Scientist: The target is the TUG ubiquitin-like domain-containing protein from Onchocercidae: MNSVTVICPNSRRCVVKVTPSTQLRKILEEACLKQGFDISTHHLKHQNHTLDLALPFRLTGLPNNATVEMVQSTNVVGGVPVQIHIALQVCL

The starting design is an antibody Fv, numbered sequentially along each chain: VH: EVKLQQSGAELVKPGASVKLSCTASGFTLTDPYLHWVKQRPGQGLEWIGRIDPGNGNAKYDPKFQGKATITVDMYSNIAYLRLTSLTSEDTAVYYCGRPDSDSYSILWGAGTTVTVSS VL: DIELTQSPSSVPVTLGESVSISCRSSTSPYNPYYLTVNYWFLQRPGQSPQLLIYYDTNRASGVSDRFSGSGSGTDFTLRISRVEAGDFGVYYCLQQYGGLATFGSGTKLEIK

Co-folded model of the target and the binder:
């Protein structure tokens, strides 16, 4: 089966099994649950592009066995400004 | 046995401060976050805030900024909630709780009743 | 400044009936930088709250499949099939966003 590897902020890797219909949100959910990160303050990136968590895997253009990064939400330069505290080490 | 044990009931005067404790037994407060929740008599639940025991950083609902302070003592394995400038609005049961990702559930304390009375 | 509107405030139910409880949030629509996630709790009289549903739709450990969560973001619903005596109490939704959390006002499920 296909999988996606998530590189977490603590540099640990989380391998998530996927199907073509798996929403990217589910990948983030599993990584946050396994590694203790707060899903409400993290998102996924691939090659410096933020991934749309609503998309199914097949529509993302990600290769099979892709590696993605889990990143803490930060200030965004450009059209989507977001304020973030350095101390956002948040899990639930 | 894994549990969160909360300190006993408090009867306090308006204007005073109180410090409630939540002691972890059977595990160490190292992760994940520990939360505090308020419930006034006959009223709903209110989220006060949470603390990361590993670095001591806390976040609060804006309503509790300046009212509540959450701390943790990793040596004694106790989390604390300090409430200041008490009024009748602070009369409530206060719960501590932490997520348990292994069981996909929440471990709660039994609650501490604070009564603010002249 | 997030508000979480829960309805109904109470609902009388006959054992064996199904019931739905809804929450609506004043938060912004979904975006890919951060999620708003929702939870459901049951509080029985004199007890601490019990987690039923986390991350919008996932049942907590030991929770009957008679409970199901649906929806996401600003609108989400808890459905209880075939209500049993142990289901009576007050139900709370909770929304987590940006590391903060807010409870709904509560829905009392009581015997008709």
């Amino acid at each position: 089966m296909n999988s996606v590897t998530v590189i977490c902020p603590n540099s640990r890797r989380c391998v998530v099994k996927v199907t073509p219909s798996t929403q990217l949100r589910k990948i983030l959910e599993e990584a946050c649950l396994k590694q203790g990160f707060d899903i409400s303050t993290h998102h996924l990136k691939h090659q410096n592009h933020t991934l749309d968590l609503a998309l199914p895997f097949r529509l993302t253009g990600l290769p099979n066995n892709a590696t993605v990064e889990m990143v803490q939400s930060t200030n965004v330069v450009g059209g989507v400004p977001v304020q973030i505290h350095i101390a956002l080490q948040v899990c639930l | 046995e894994v549990k969160l044990q909360q300190s006993g009931a408090e009867l306090v005067k308006p204007g005073a401060s109180v410090k409630l404790s939540c002691t972890a037994s059977g595990f160490t407060l190292t992760d994940p976050y520990l939360h505090w929740v308020k419930q006034r008599p006959g009223q709903g639940l209110e989220w006060i805030g949470r603390i990361d025991p590993g670095n001591g950083n806390a976040k609060y609902d804006p309503k509790f900024q300046g009212k509540a302070t959450i701390t943790v003592d990793m040596y004694s394995n106790i989390a604390y909630l300090r409430l200041t400038s008490l009024t009748s609005e602070d009369t409530a049961v206060y719960y501590c709780g932490r997520p348990d990702s292994d069981s996909y559930s929440i471990l709660w304390g039994a609650g501490t009743t604070v009564t603010v009375s002249s | 400044d997030i508000e979480l509107t829960q309805s109904p405030s109470s609902v009388p139910v006959t054992l064996g009936e199904s019931v739905s409880i809804s929450c609506r949030s004043s938060t912004s629509p979904y975006n890919p930088y951060y999620l708003t996630v929702n939870y459901w709790f049951l509080q029985r009289p004199g007890q601490s709250p019990q987690l039923l549903i986390y991350y919008d739709t996932n049942r907590a450990s030991g929770v009957s499949d008679r409970f199901s969560g649906s929806g996401s973001g600003t609108d989400f619903t808890l459905r209880i099939s075939r209500v049993e005596a142990g289901d009576f109490g007050v139900y709370y939704c909770l929304q987590q966003y940006g590391g903060l959390a807010t409870f709904g006002s509560g829905t009392k499920l009581e015997i008709k």

How does it sit?

Colleague: Light-chain Leu35, Val37 and Tyr55 gather around target Ile39. Light-chain Asp56 forms a salt bridge with target Arg25, and heavy-chain Arg50 with target Asp38. These structures are computed rather than measured, so every binding effect is a prediction.

Scientist: Take heavy-chain Pro99Val with light-chain Gln96Asp. The proline has no steady contact; the glutamine hydrogen-bonds to target Asp38 and rests against Ser40. Beneficial, detrimental or neutral?

Colleague: Strongly detrimental by prediction, with no reliable pose. Aspartate may repel Asp38, though losing the proline could also matter.

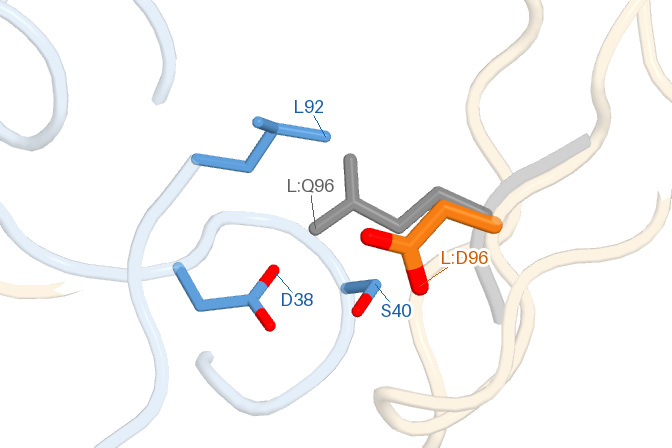
Light-chain Gln96Asp overlaid on the earlier pose near Asp38 and Ser40, with the old side chain gray, the new orange and target residues blue. Throughout, dashed lines are the polar contacts of just the one model drawn; some don't hold up in repeat predictions, and the text doesn't count them.

Scientist: Are heavy-chain Asn55Gln and light-chain Pro32Gly expected to strengthen binding? Only the proline touches the target, grazing His43 and Thr50.

Colleague: No, the prediction is about neutral. The pose shifts, but glycine merely brushes target Asp52 and Leu53, and glutamine finds no partner. We keep the starting design.

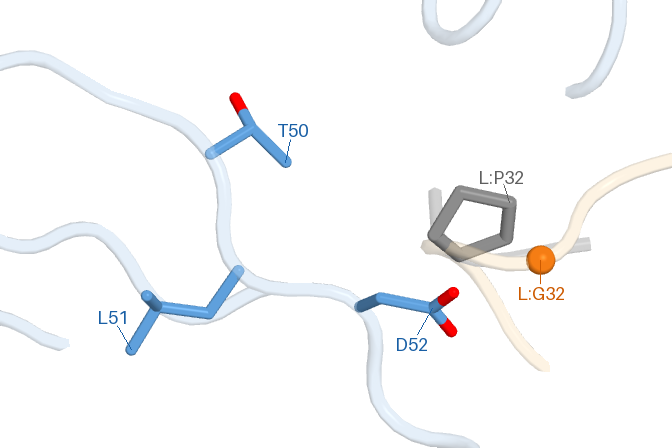
Light-chain Pro32Gly near target Thr50, Leu51 and Asp52.

Scientist: Do light-chain Tyr55Asp and Gly98Ala push predicted affinity up or down? Tyr55, in CDR-L2, bonds through its backbone to target Arg25 and packs against Glu29, Leu33 and Ile39. Gly98 skims Ser40 and Thr41.

Colleague: Far down, as modelled, and no dependable pose emerges. Aspartate plausibly suits neither the hydrophobic patch nor neighboring Glu29.

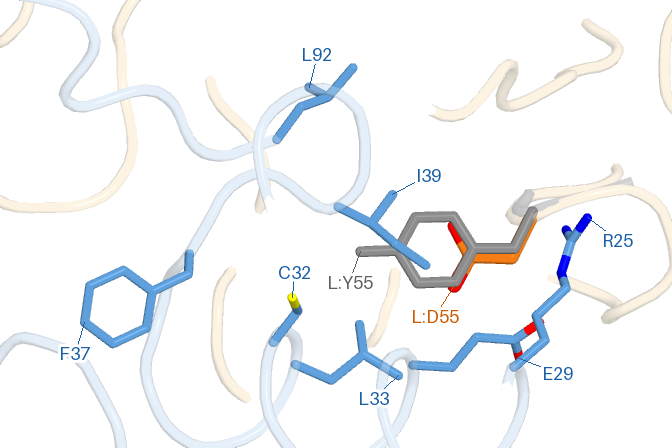
Light-chain Tyr55Asp overlaid on the earlier pose near target Glu29, Leu33 and Ile39.

Scientist: How would you label light-chain Tyr55His, at that same patch, with heavy-chain Tyr33Arg, where tyrosine lacks steady contact?

Colleague: Predicted detrimental. Histidine retains the tyrosine's partners and arginine bonds to target Gly36's backbone, but light-chain Gln96 loses Asp38 and Ser40. That loss may outweigh the gain.

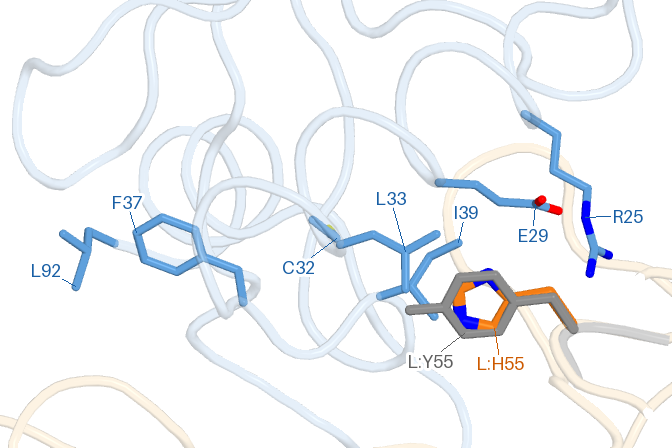
Light-chain Tyr55His near target Arg25, Glu29, Leu33 and Ile39.

Scientist: Might heavy-chain Pro99Ile and light-chain Gly98Asp strengthen modelled binding? The proline makes no lasting contact, and the glycine skims target Ser40 and Thr41.

Colleague: No, they are predicted to weaken it greatly, leaving no credible pose. Both Pro99 replacements fare badly, so it may shape CDR-H3, but neither comes alone.

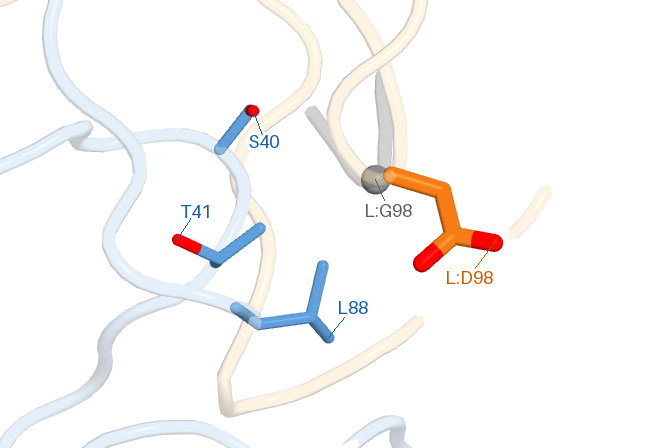
Light-chain Gly98Asp overlaid on the earlier pose near target Ser40 and Thr41.

Scientist: Up or down for heavy-chain Asp52Glu and Lys59Arg? Neither CDR-H2 residue steadily touches the target.

Colleague: Neither direction, the prediction suggests. Both preserve charge, and despite a shifted pose, only arginine grazes target Thr41 and Gln72. The starting design stays.

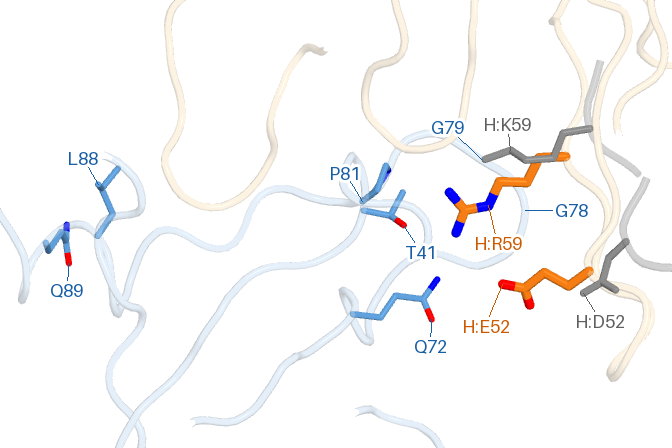
Heavy-chain Lys59Arg and Asp52Glu, with target Thr41 and Gln72.

Scientist: Choose a label for heavy-chain Ser103Arg with light-chain Tyr34His. Serine has no stable partner; tyrosine brushes target Ser40, His42 and Ser73.

Colleague: Predicted beneficial, so this becomes the working design. Histidine hydrogen-bonds to target Ser40's backbone and packs against Ser73 and Val76, while arginine makes no steady contact. The smaller polar ring may fit better, though the changes aren't separated.

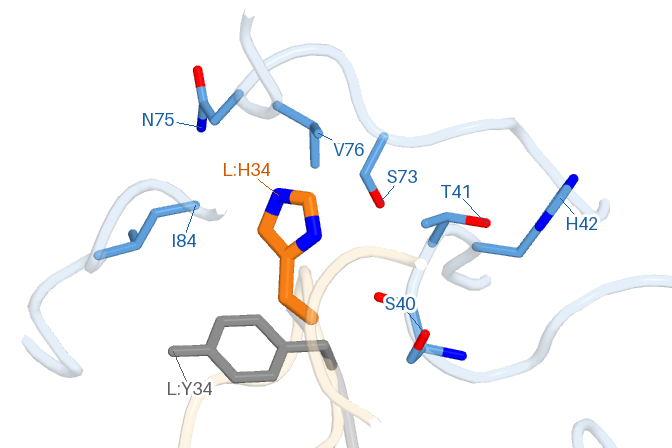
Light-chain Tyr34His near target Ser40, Ser73 and Val76.

Scientist: Are heavy-chain Pro32Arg and light-chain Tyr97Leu predicted to strengthen binding? The old residues lightly touch target Gly36 and Ser40, respectively.

Colleague: No, they are expected to weaken it. Arginine bonds to target Leu33's backbone and rests on Gly36, while leucine still grazes Ser40. The contacts don't explain the decline.

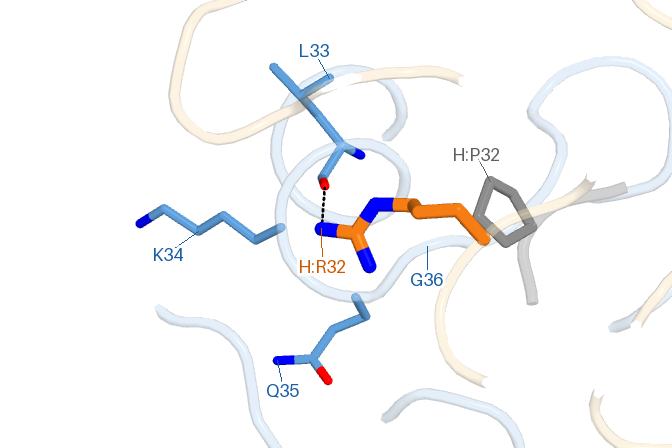
Heavy-chain Pro32Arg near target Leu33 and Gly36.

Scientist: Which way do light-chain Pro32Thr and Tyr97Met push computed affinity? Proline skims target His43 and Leu53; tyrosine skims Ser40.

Colleague: Up, by prediction, and both join the working design. The pose shifts: threonine hydrogen-bonds to target Asp52, pairs backbones with Leu53 and packs against Ala54, while light-chain Tyr33 settles onto Leu51 and Asp52. Methionine only brushes Ser40. Threonine's hydroxyl, absent in proline and glycine, may anchor CDR-L1.

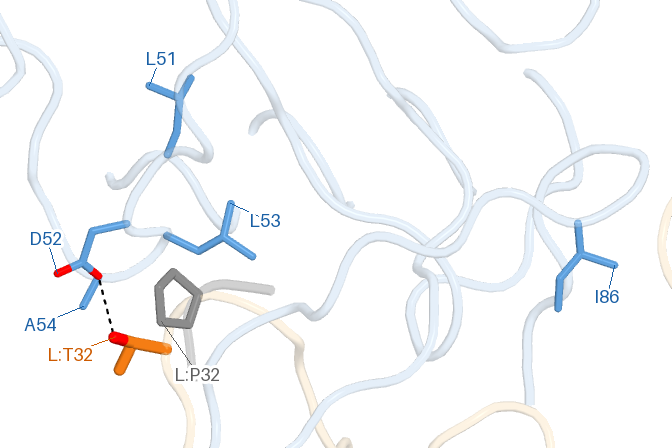
Light-chain Pro32Thr near target Asp52, Leu53 and Ala54.

Scientist: What label fits light-chain Tyr33Ile and Thr57Ile? Tyrosine lies across target Thr50, Leu51 and Asp52; threonine grazes Lys26.

Colleague: Detrimental, as computed. In a shifted pose, Ile33 retains only Thr50, Ile57 has no steady partner, and hydrogen bonds to target Glu29 and Ser40 disappear. A broad ring probably covers this loop better.

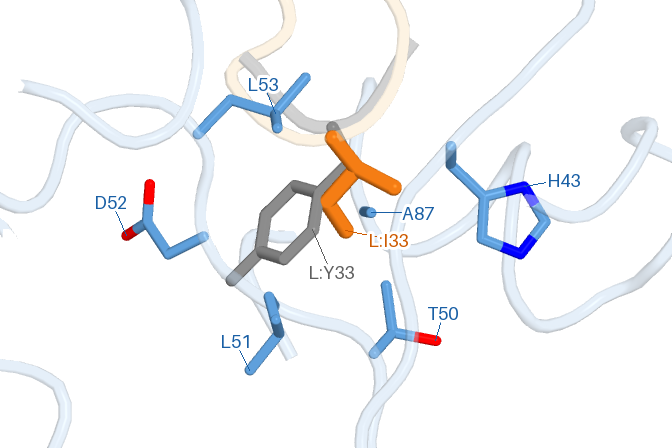
Light-chain Tyr33Ile near target Thr50, Leu51 and Asp52.

Scientist: Could light-chain Leu35Ile and Gly98Arg strengthen predicted binding? Leucine nestles against target Arg25, Ile39 and Leu53; glycine now bonds through its backbone to Ser40.

Colleague: No, as modelled they weaken it. Isoleucine keeps those partners, but arginine loses the Ser40 bonds, and light-chain Thr32 releases its loop. Arginine may be too bulky here.

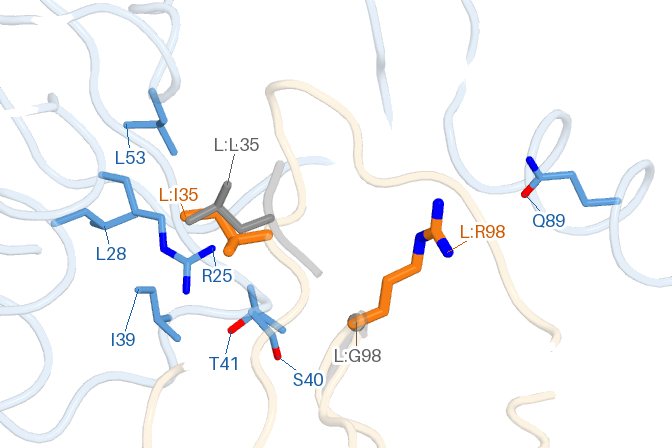
Light-chain Leu35Ile and Gly98Arg near target Ile39, Ser40 and Leu53.

Scientist: Up or down if light-chain Leu35Ile instead accompanies heavy-chain Tyr33Phe? That tyrosine now rests against target Asp38.

Colleague: Sharply down, in the prediction. Phenylalanine keeps Asp38, but the pose shifts, isoleucine loses target Leu53, and light-chain Thr32 loses Asp52 and Ala54. Both Leu35Ile designs loosen Thr32, hinting that branching near the backbone disturbs CDR-L1.

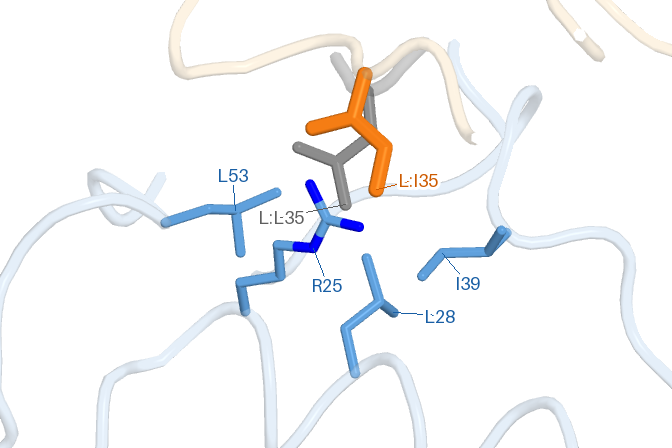
Light-chain Leu35Ile near target Arg25, Ile39 and Leu53.

Scientist: Your label for heavy-chain Lys59Ala with light-chain Gly98Ala? Lysine now bonds to target Cys91's backbone and touches Leu92; glycine holds Ser40.

Colleague: Predicted beneficial, and both enter the working design. Ala98 keeps the Ser40 bonds, pairs backbones with target Val77 and packs against Val76. Heavy-chain Ala59 and light-chain Leu100 also meet Val77. Small side chains may let these valines approach, which suggests Tyr55Asp drove the earlier setback involving Gly98Ala.

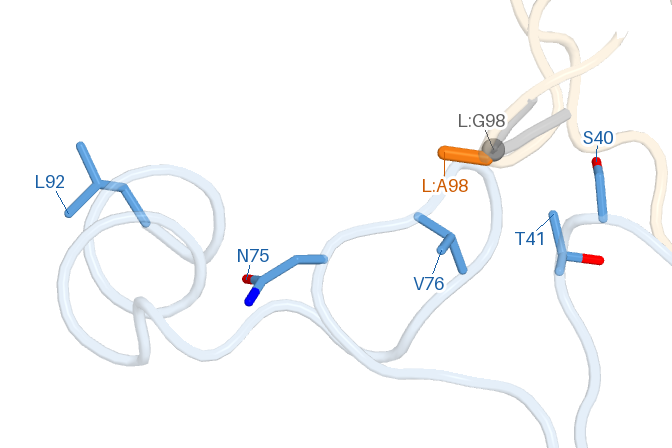
Light-chain Gly98Ala near target Ser40 and Val76.

Scientist: Are heavy-chain Arg50Tyr and light-chain Gly99Thr likely to help? Arginine forms the salt bridge with target Asp38; glycine's backbone bonds to Ser40.

Colleague: No, binding is predicted to weaken greatly, without a trustworthy pose. Tyrosine cannot replace the charge, and threonine may crowd CDR-L3.

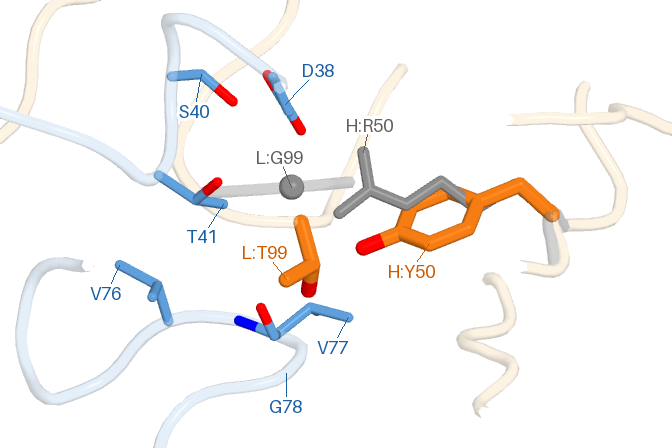
Light-chain Gly99Thr and heavy-chain Arg50Tyr overlaid on the earlier pose near target Asp38 and Ser40.

Scientist: Where do light-chain Thr32Met and Tyr33Lys send predicted affinity? Together the old residues grip target Thr50 through Ala54.

Colleague: Down, as modelled. Methionine merely brushes target Asp52, lysine grazes Ser73, and light-chain His34 loses His43 and Ser73. Long, flexible side chains apparently replace the hydroxyl and ring poorly.

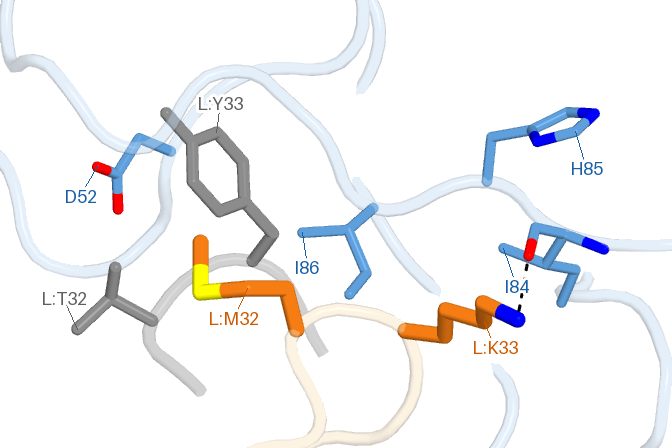
Light-chain Thr32Met and Tyr33Lys near target Asp52, with the old binder overlaid on the new pose.

Scientist: Which design comes out best overall?

Colleague: The one carrying heavy-chain Lys59Ala and Ser103Arg with light-chain Pro32Thr, Tyr34His, Tyr97Met and Gly98Ala: VH: EVKLQQSGAELVKPGASVKLSCTASGFTLTDPYLHWVKQRPGQGLEWIGRIDPGNGNAAYDPKFQGKATITVDMYSNIAYLRLTSLTSEDTAVYYCGRPDSDRYSILWGAGTTVTVSS VL: DIELTQSPSSVPVTLGESVSISCRSSTSPYNTYHLTVNYWFLQRPGQSPQLLIYYDTNRASGVSDRFSGSGSGTDFTLRISRVEAGDFGVYYCLQQMAGLATFGSGTKLEIK

It is predicted to bind far better than the start, with a confidently modelled interface. Heavy-chain Arg103 now bonds to the backbone of target Leu33 and Lys34, and light-chain His34 to Ser73.

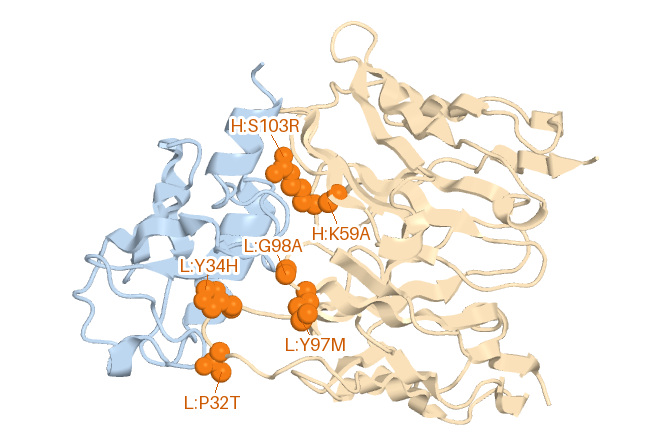
The final complex, target pale blue and binder pale orange, with changed side chains as orange spheres.

Scientist: What does this target want from a binder?

Colleague: The predictions favor light-chain Leu35 and Tyr55 over the hydrophobic patch around target Ile39, flanked by salt bridges from heavy-chain Arg50 to Asp38 and light-chain Asp56 to Arg25. In CDR-L1, they favor a small hydrogen-bonder at 32 and a broad aromatic at 33 against the target's Asp52 loop, with a polar ring at 34. Small residues at light-chain 98 and 99 and heavy-chain 59 suit target Ser40 and Val77.

Since the changes come in pairs, individual blame is uncertain. Still, the predictions argue against aspartate at light-chain 55 or 96, charge or bulk at 98, isoleucine at 35, and replacing heavy-chain Pro99.